The starting design is a 112-residue nanobody against the periplasmic component of a mercuric transport protein from Pseudomonadota. All structures and binding effects here are model predictions, and experiments could show something different.

Target sequence: MKIKWAAMVLLFFGSVTSYAAEADQTVVFDVQKMTCATCPIAVRTAIRRVDGVKSVRVSFEDKSAVVTFDPSTTSTAVIAKASTDVGFPATARVSE

Starting nanobody: EVQLVESGGGLVQAGGSLRLSCVASGIDIENMPLAWYRQPPGNERDWVATIVGGLINYADSVKGRFTVSRDNAKNTLYLQMNSLEPEDTATYYCWDILRDIWGQGTLVTVSS

This is the structural model for those sequences.
């Protein structure tokens, strides 16, 4: 049984109006299984390829990726999937 | 011109084994990030395994049954598949992650 992470949105309560796409968003992702010095190259390449991603910085030391993207074009779910699909499961941090 | 060519697919009984090959040309595979994927009939592609340097990550569904290896002298990536089950039936692809280059695929059919 899989637990989906998309259910933690605080701002969809009742009055959620999908108006004007926000400016680019920057989100930090925790990246699992990134245990080799060249692993960041694969993760960065996969995330950079996602349409709407403006920049990506992968840290081997922090096991993280900092991604700036256009929320009207892509989402944290799509970005996380891109890293997961090259063997490095990623999840967006909630506090960012 | 980088090219990846998979081979070794076929029909096998459940519980059986197959070894797939992915021969690369135009690049040296020794240190390249490479992956195995599979596409079951009528479904989306599923990640199987990734090799980066000396690290190999496996999907949970194949861990312990499938083994990735690399023969640099033959410029070939292998996928050894043991204890095959009908749900392993799929077209198997190798993928050059950095260049976004896929092979044409090789079909594996596991009969019950």
């Amino acid at each position: 049984m899989k637990i989906k992470w998309a259910a933690m949105v605080l701002l969809f309560f009742g009055s959620v109006t999908s108006y004007a796409a926000e400016a680019d968003q920057t989100v930090v992702f925790d990246v699992q299984k990134m245990t080799c010095a060249t692993c960041p190259i694969a993760v960065r390449t996969a995330i950079r390829r996602v349409d709407g991603v403006k920049s990506v910085r992968v840290s081997f030391e922090d096991k993280s990726a900092v991604v700036t993207f256009d929320p009207s074009t892509t989402s944290t779910a799509v970005i996380a999937k891109a890293s997961t699909d090259v063997g490095f499961p990623a999840t967006a941090r909630v506090s960012e | 011109e980088v090219q990846l060519v998979e081979s070794g697919g076929g029909l096998v009984q459940a519980g059986g084994s197959l070894r797939l090959s992915c021969v690369a040309s135009g690049i040296d595979i020794e240190n390249m990030p490479l992956a195995w994927y599979r596409q079951p009939p009528g479904n989306e592609r599923d990640w199987v395994a990734t090799i980066v340097g000396g690290l190999i990550n496996y999907a949970d569904s194949v861990k312990g049954r499938f083994t990735v290896s690399r023969d640099n002298a033959k410029n070939t990536l292998y996928l050894q598949m043991n204890s095959l089950e009908p749900e392993d039936t799929a077209t198997y692809y190798c993928w050059d992650i950095l260049r976004d280059i896929w092979g044409q695929g090789t079909l594996v059919t596991v009969s019950s």

Numbering runs sequentially along each chain rather than by an antibody scheme. The nanobody's CDR2 covers a loop and the start of a helix on the target, with Val52 against target Cys36, Thr38 and Phe88, and Leu55 against Cys36 and Cys39. Further along that helix, CDR1 residue Pro33 meets target Ala42, while CDR3 reaches Ile41, Thr45 and Arg49. Nanobody Tyr37, Thr50 and Asn57 hydrogen-bond to the target backbone at Asp85, Val86 and Gly87 respectively, and Asn57 also bonds to that of Lys33.

Every change is made in the nanobody, and each mutant is compared with the parent sequence, meaning the best design up to that point.

## Gly53→Ser

Gly53 in CDR2 only grazes target Thr38. With serine there, the mutant ranks about the same, and the parent sequence stays. The new hydroxyl hydrogen-bonds to Thr38, but such a bond may do little more than replace one to water.

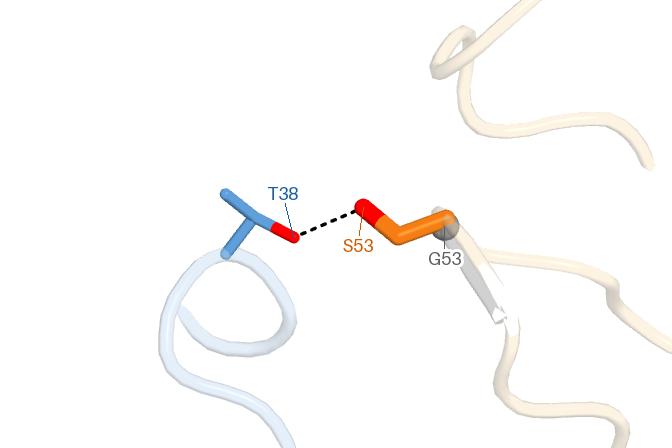
Gly53→Ser beside target Thr38, with the old residue in gray, the new one in orange and the target in blue. Dashes in these pictures mark polar contacts in a single prediction; the text goes by what most predictions agree on, which may be fewer bonds.

## Pro33→Ile/Gly53→Ser

The same serine is now paired with a change at CDR1 Pro33, which rests against target Ala42. Predicted affinity is higher, and this mutant becomes the parent sequence. Ile33 reaches target Ile41, Ser53 again bonds to Thr38, and framework Trp47 gains contact with target Asp85. Since serine alone made no clear difference, the gain probably comes from isoleucine covering more of the helix's nonpolar surface.

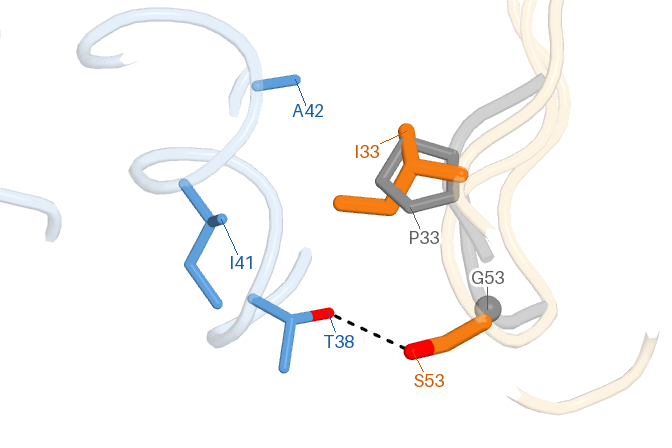
Pro33→Ile/Gly53→Ser with target Thr38, Ile41 and Ala42.

## Val52→Lys/Arg99→Asp

Val52 sits among target Cys36, Thr38 and Phe88, while Arg99 in CDR3 just brushes target Arg49. The double mutant ranks far worse. Lys52 bonds to the target's Gly87 backbone and touches Phe88, and Asp99 finds no lasting partner. The nanobody shifts, gaining some contacts but losing those of Ile33 with Ile41, Ser53 with Thr38 and Leu55 with Cys36. A long, charged side chain may not fit the valine's site, though the two changes cannot be separated.

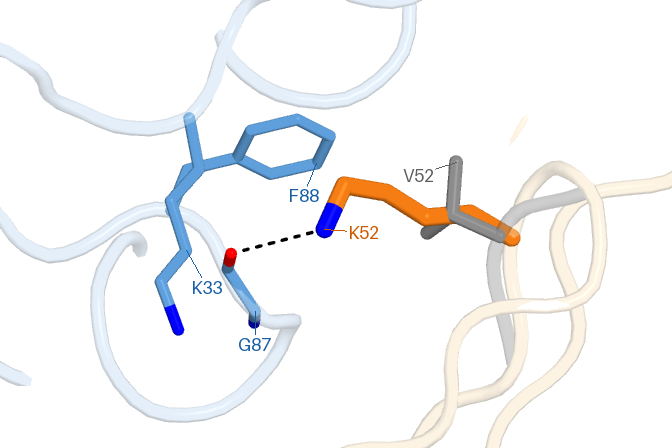
Val52→Lys with target Lys33, Gly87 and Phe88, the old binder laid onto the new pose.

## Val52→Ile

This change adds one carbon to the valine that meets target Cys36, Thr38 and Phe88. Predicted affinity is lower. Ile52 keeps Cys36 and Thr38 but trades Phe88 for Cys39, which suggests a site with little room for even a chemically similar, larger residue.

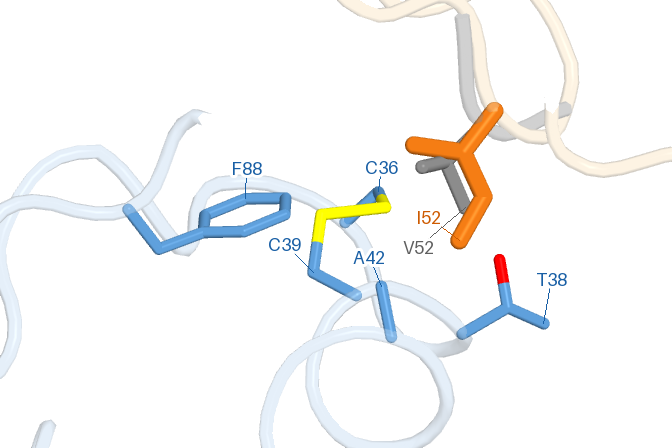
Val52→Ile among target Cys36, Thr38, Cys39, Ala42 and Phe88.

## Ser53→Thr/Asp100→Thr

In the parent sequence, Ser53 hydrogen-bonds to target Thr38, and CDR3 Asp100 lies against target Arg49. The pair of threonines ranks worse. Thr53 keeps the bond to Thr38 and Thr100 forms one to Arg49, so the contacts do not explain the decline, and neither change can be singled out.

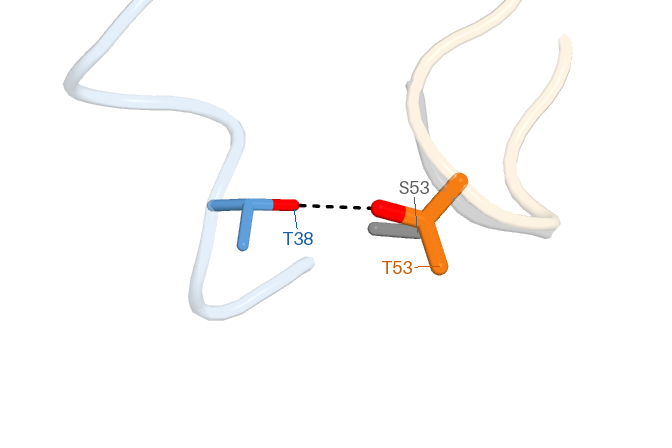
Ser53→Thr beside target Thr38.

## Leu98→Asn

Leu98 in CDR3 covers target Ile41 and Thr45, and its backbone bonds to Arg49. Asparagine lowers the predicted affinity. The backbone bond survives and Asn98 adds a hydrogen bond to Thr45, but this apparently fails to repay the loss of leucine's nonpolar packing.

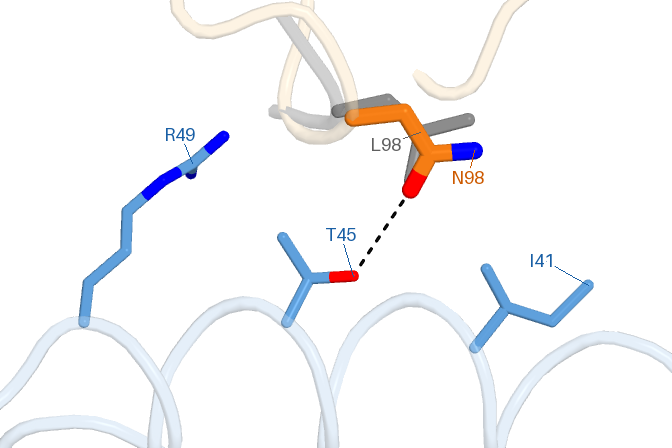
Leu98→Asn with target Ile41, Thr45 and Arg49.

## Ile97→Leu

Ile97 in CDR3 touches target Val86 and bonds to Arg49 through its backbone. Its isomer leucine ranks better and is carried forward. Leu97 keeps both interactions and also reaches target Ala42 and Thr45. Moving the branch one carbon outward seems to let the side chain fill the space between that helix and Val86.

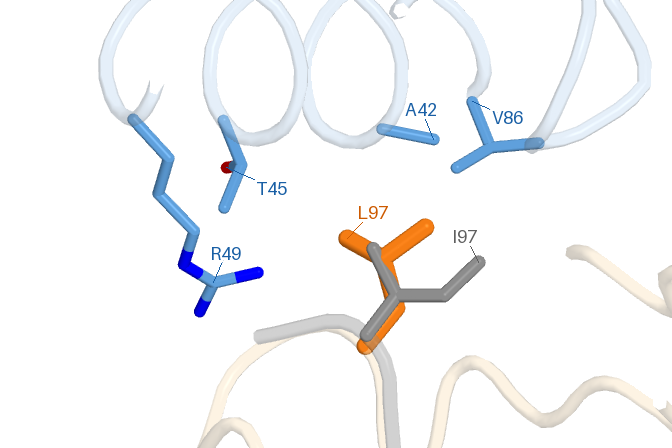
Ile97→Leu among target Ala42, Thr45, Arg49 and Val86.

## Leu97→Arg

Arginine replaces the leucine lying between target Ala42, Thr45 and Val86. Predicted affinity is far lower, and the nanobody has no reliable placement on the target. New contacts therefore cannot be read, but a long cation is plausibly a poor match for a largely nonpolar site beside target Arg49.

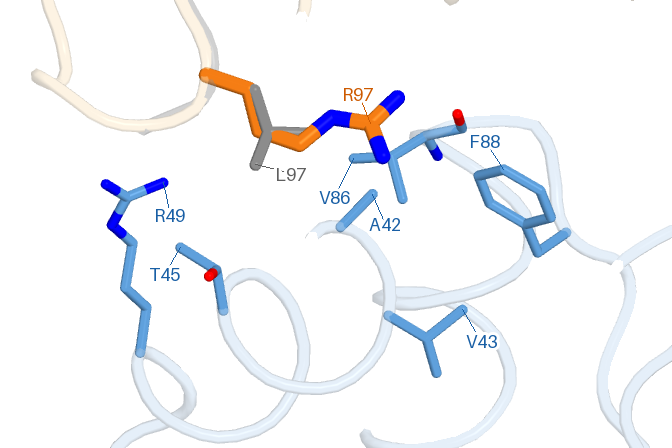
Leu97→Arg laid onto the earlier design's pose, with target Ala42, Val43, Thr45, Arg49, Val86 and Phe88.

## Thr50→His/Leu97→Pro

Thr50 in CDR2 bonds to the backbone of target Val86, while Leu97 supplies packing around that residue and a backbone bond to Arg49. This mutant ranks far worse, with its binding position left uncertain. Histidine could crowd the threonine's site, and proline could distort CDR3 while giving up leucine's reach. Either or both may be responsible.

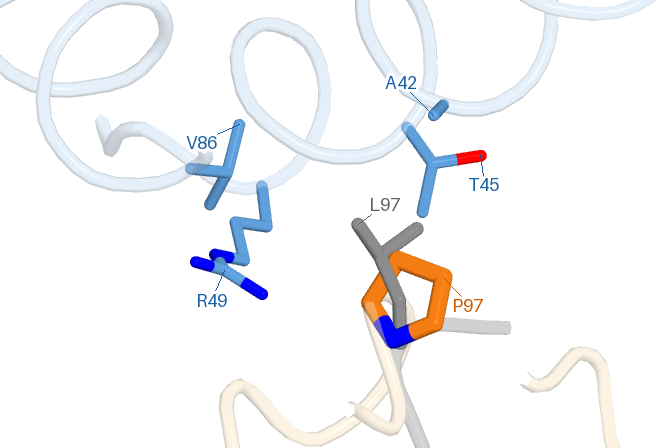
Leu97→Pro with target Ala42, Thr45, Arg49 and Val86.

## Leu55→His

At this stage, Leu55 in CDR2 rests against target Cys36. Histidine gives higher predicted affinity and enters the parent sequence. His55 keeps the Cys36 contact, lies against target Thr35 and hydrogen-bonds to it, although Val52 loses touch with Phe88. A compact ring that can both pack and bond appears to suit this partly polar loop.

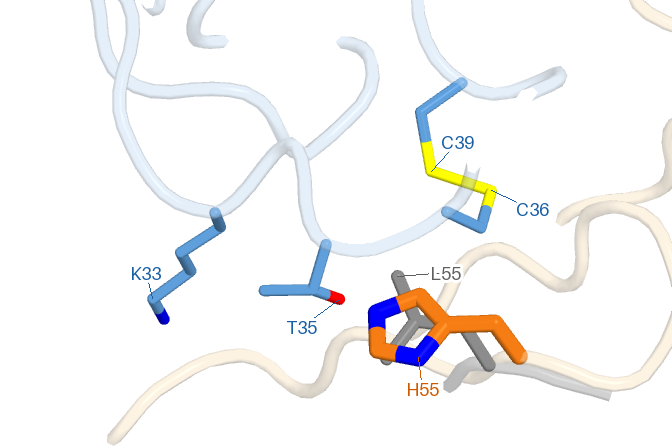
Leu55→His near target Lys33, Thr35, Cys36 and Cys39.

## Asn31→Ser

Asn31 in CDR1 has no persistent contact with the target. Predicted affinity is essentially unchanged with serine, and the change is not kept. Ser31 finds no partner either, consistent with a position outside the interface.

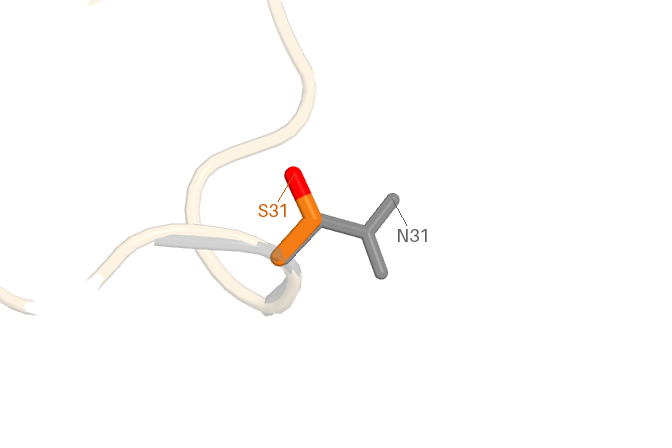
Asn31→Ser, with no target residue close enough to be drawn.

## Val52→Ser

Val52 now nestles against target Cys36, Thr38 and Cys39. The serine mutant ranks far worse. Ser52 hydrogen-bonds to Thr38 but gives up the packing against both cysteines. Taken with the isoleucine result, this suggests that the site needs nonpolar bulk very close to valine's size.

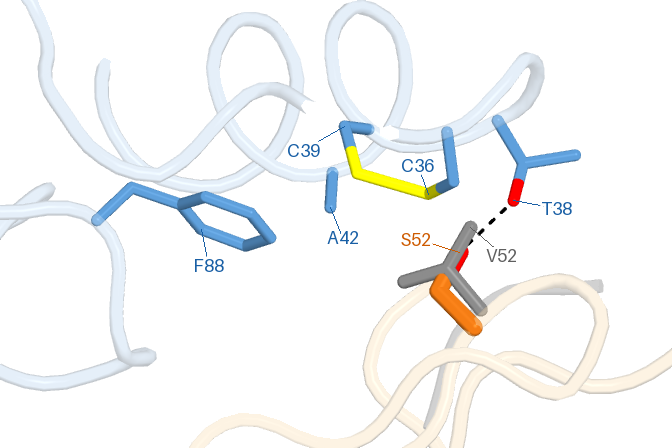
Val52→Ser among target Cys36, Thr38, Cys39, Ala42 and Phe88.

## Asp100→Ser

This change removes the negative charge lying against target Arg49. The mutant ranks level with the parent sequence, which is retained. Ser100 only skims the arginine, so the aspartate's charge and contact seem to contribute little.

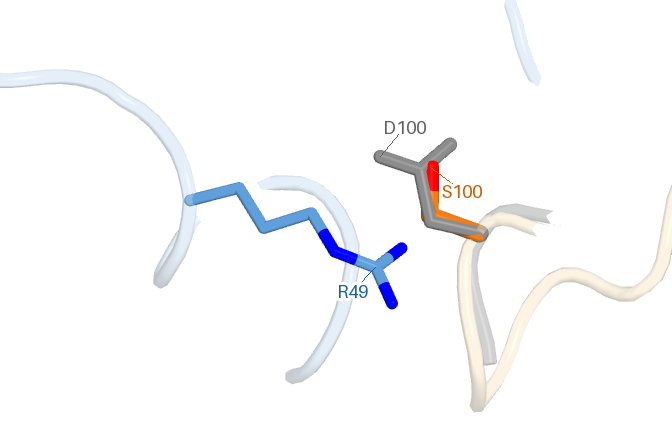
Asp100→Ser beside target Arg49.

## Ile33→Val

Nanobody Ile33 spans target Ile41 and Ala42. Shortening it by one carbon makes the design rank worse. Val33 scarcely reaches Ala42 and loses Ile41, which nanobody Leu98 now touches instead. The extra length of isoleucine probably matters for closing the gap to the helix.

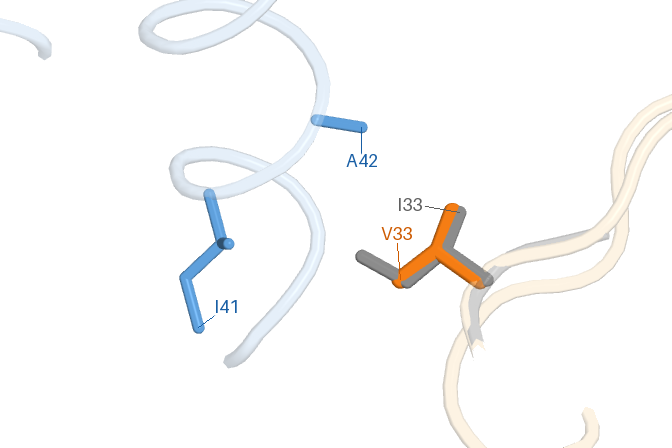
Ile33→Val with target Ile41 and Ala42.

## Leu98→Phe

In the current parent sequence, Leu98 lies against target Thr45 and bonds to Arg49 through its backbone. With phenylalanine, predicted affinity is far lower. The backbone bond remains, but the Thr45 contact disappears. As asparagine also fared worse, the position seems to need leucine's shape as well as its nonpolar character.

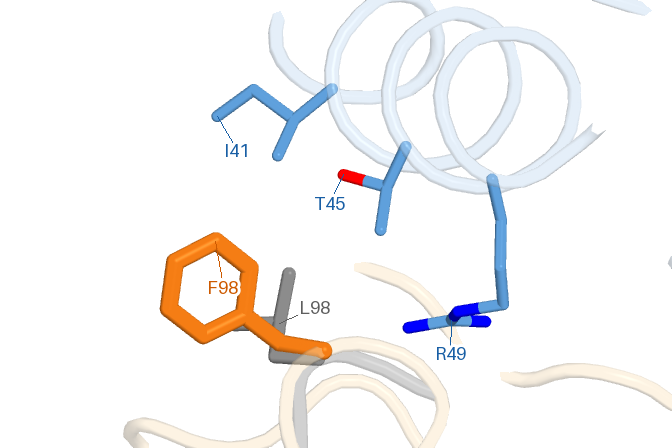
Leu98→Phe with target Ile41, Thr45 and Arg49.

## Ile33→Asp

An acidic side chain replaces the isoleucine covering target Ile41 and Ala42. The mutant ranks far worse, and no dependable binding arrangement emerges. A likely reason is that this nonpolar patch offers a carboxylate nothing in return for shedding its water.

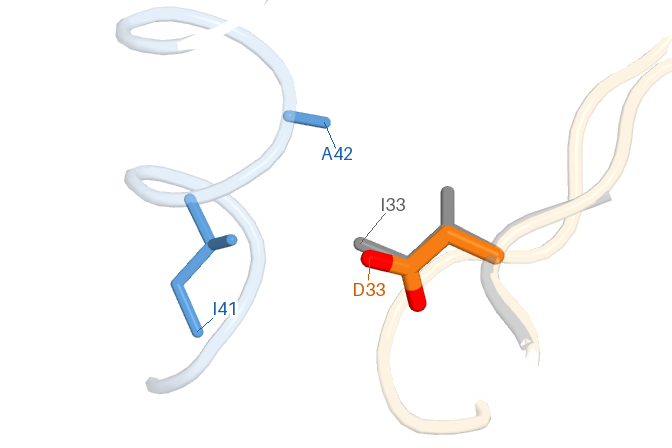
Ile33→Asp laid onto the earlier design's pose, with target Ile41 and Ala42.

## Asn57→Thr/Tyr58→Arg

Asn57 in CDR2 bridges the backbones of target Lys33 and Gly87 and also leans on Lys33, which the neighboring Tyr58 touches only lightly. Together, the changes leave predicted affinity far lower. Thr57 still contacts Lys33 but makes neither hydrogen bond, while Arg58 bonds to Lys33 through backbone atoms. The lost bridge is a plausible cause, as is a new positive charge near the lysine, and neither change is tested alone.

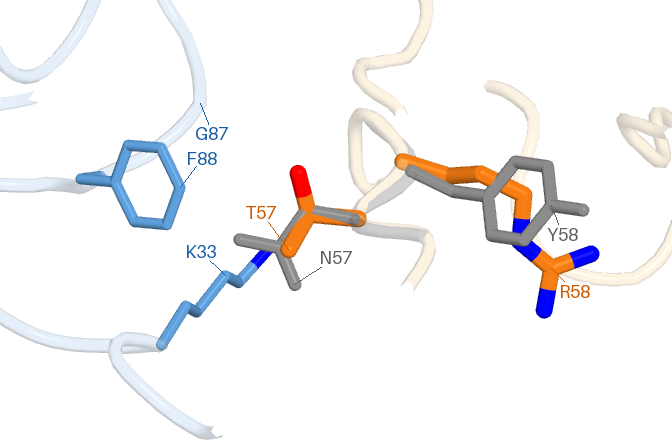
Asn57→Thr/Tyr58→Arg with target Lys33, Gly87 and Phe88.

## His55→Trp

His55 lies against target Thr35 and Cys36 and hydrogen-bonds to Thr35. Tryptophan ranks far worse. It touches the same residues but lacks the hydrogen bond, as leucine did. That loss, perhaps compounded by the bulk of the larger ring, may account for the drop.

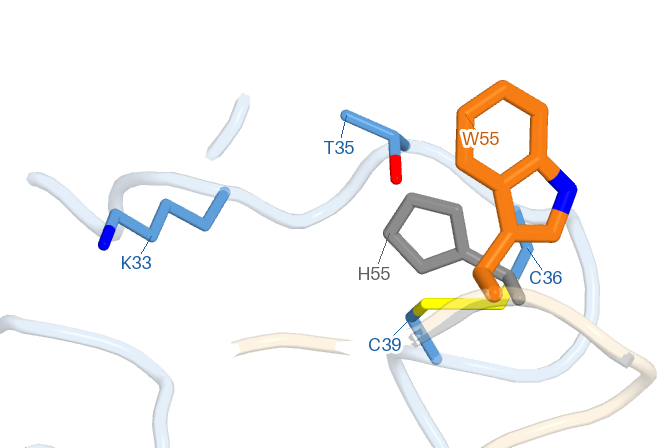
His55→Trp near target Lys33, Thr35, Cys36 and Cys39.

## The resulting design

The best design carries Pro33→Ile/Gly53→Ser/Leu55→His/Ile97→Leu. It ranks far better than the starting nanobody, and its interface is predicted with confidence.

Final nanobody: EVQLVESGGGLVQAGGSLRLSCVASGIDIENMILAWYRQPPGNERDWVATIVSGHINYADSVKGRFTVSRDNAKNTLYLQMNSLEPEDTATYYCWDLLRDIWGQGTLVTVSS

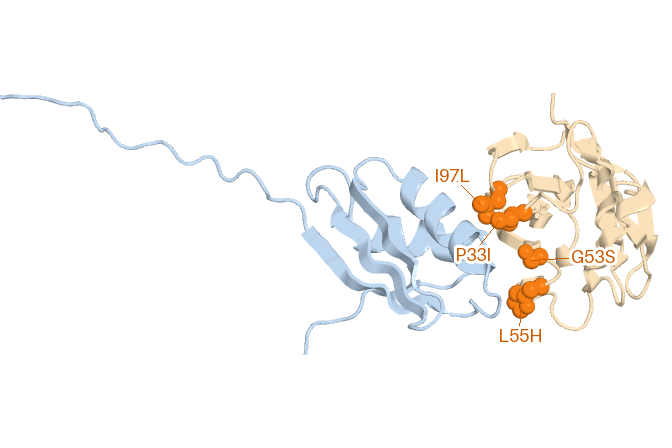
The whole final complex, with the target in pale blue, the nanobody in pale orange and the side chains that differ from the start as orange spheres.

## What the target wants

Along the target helix, the predictions favor closely fitted aliphatic side chains: nanobody Ile33 over Ile41 and Ala42, Leu97 between Ala42, Thr45 and Val86, and Leu98 against Thr45. They likewise favor Val52 against target Cys36, Thr38 and Cys39. Shape matters at these sites, since adding, removing or moving a single carbon can alter predicted affinity.

At the target's Thr35 loop, histidine is the preferred residue among those tried at position 55, offering both packing and a hydrogen bond. The final model also retains the bonds from nanobody Tyr37, Thr50 and Asn57 to the target backbone, with Trp47 and Trp95 against Val86. These are sensible to preserve, although none is tested on its own. Nanobody positions 31 and 100 tolerate serine, and Ser53 shows no clear benefit by itself.

The predictions argue against charge at nanobody positions 33 and 97, and probably 52, and against the large aromatics tried at 55 and 98. They also disfavor trading nonpolar packing for a hydrogen bond, as Ser52 and Asn98 do. The polar change that clearly helps, His55, adds its bond while keeping the packing of the residue it replaces.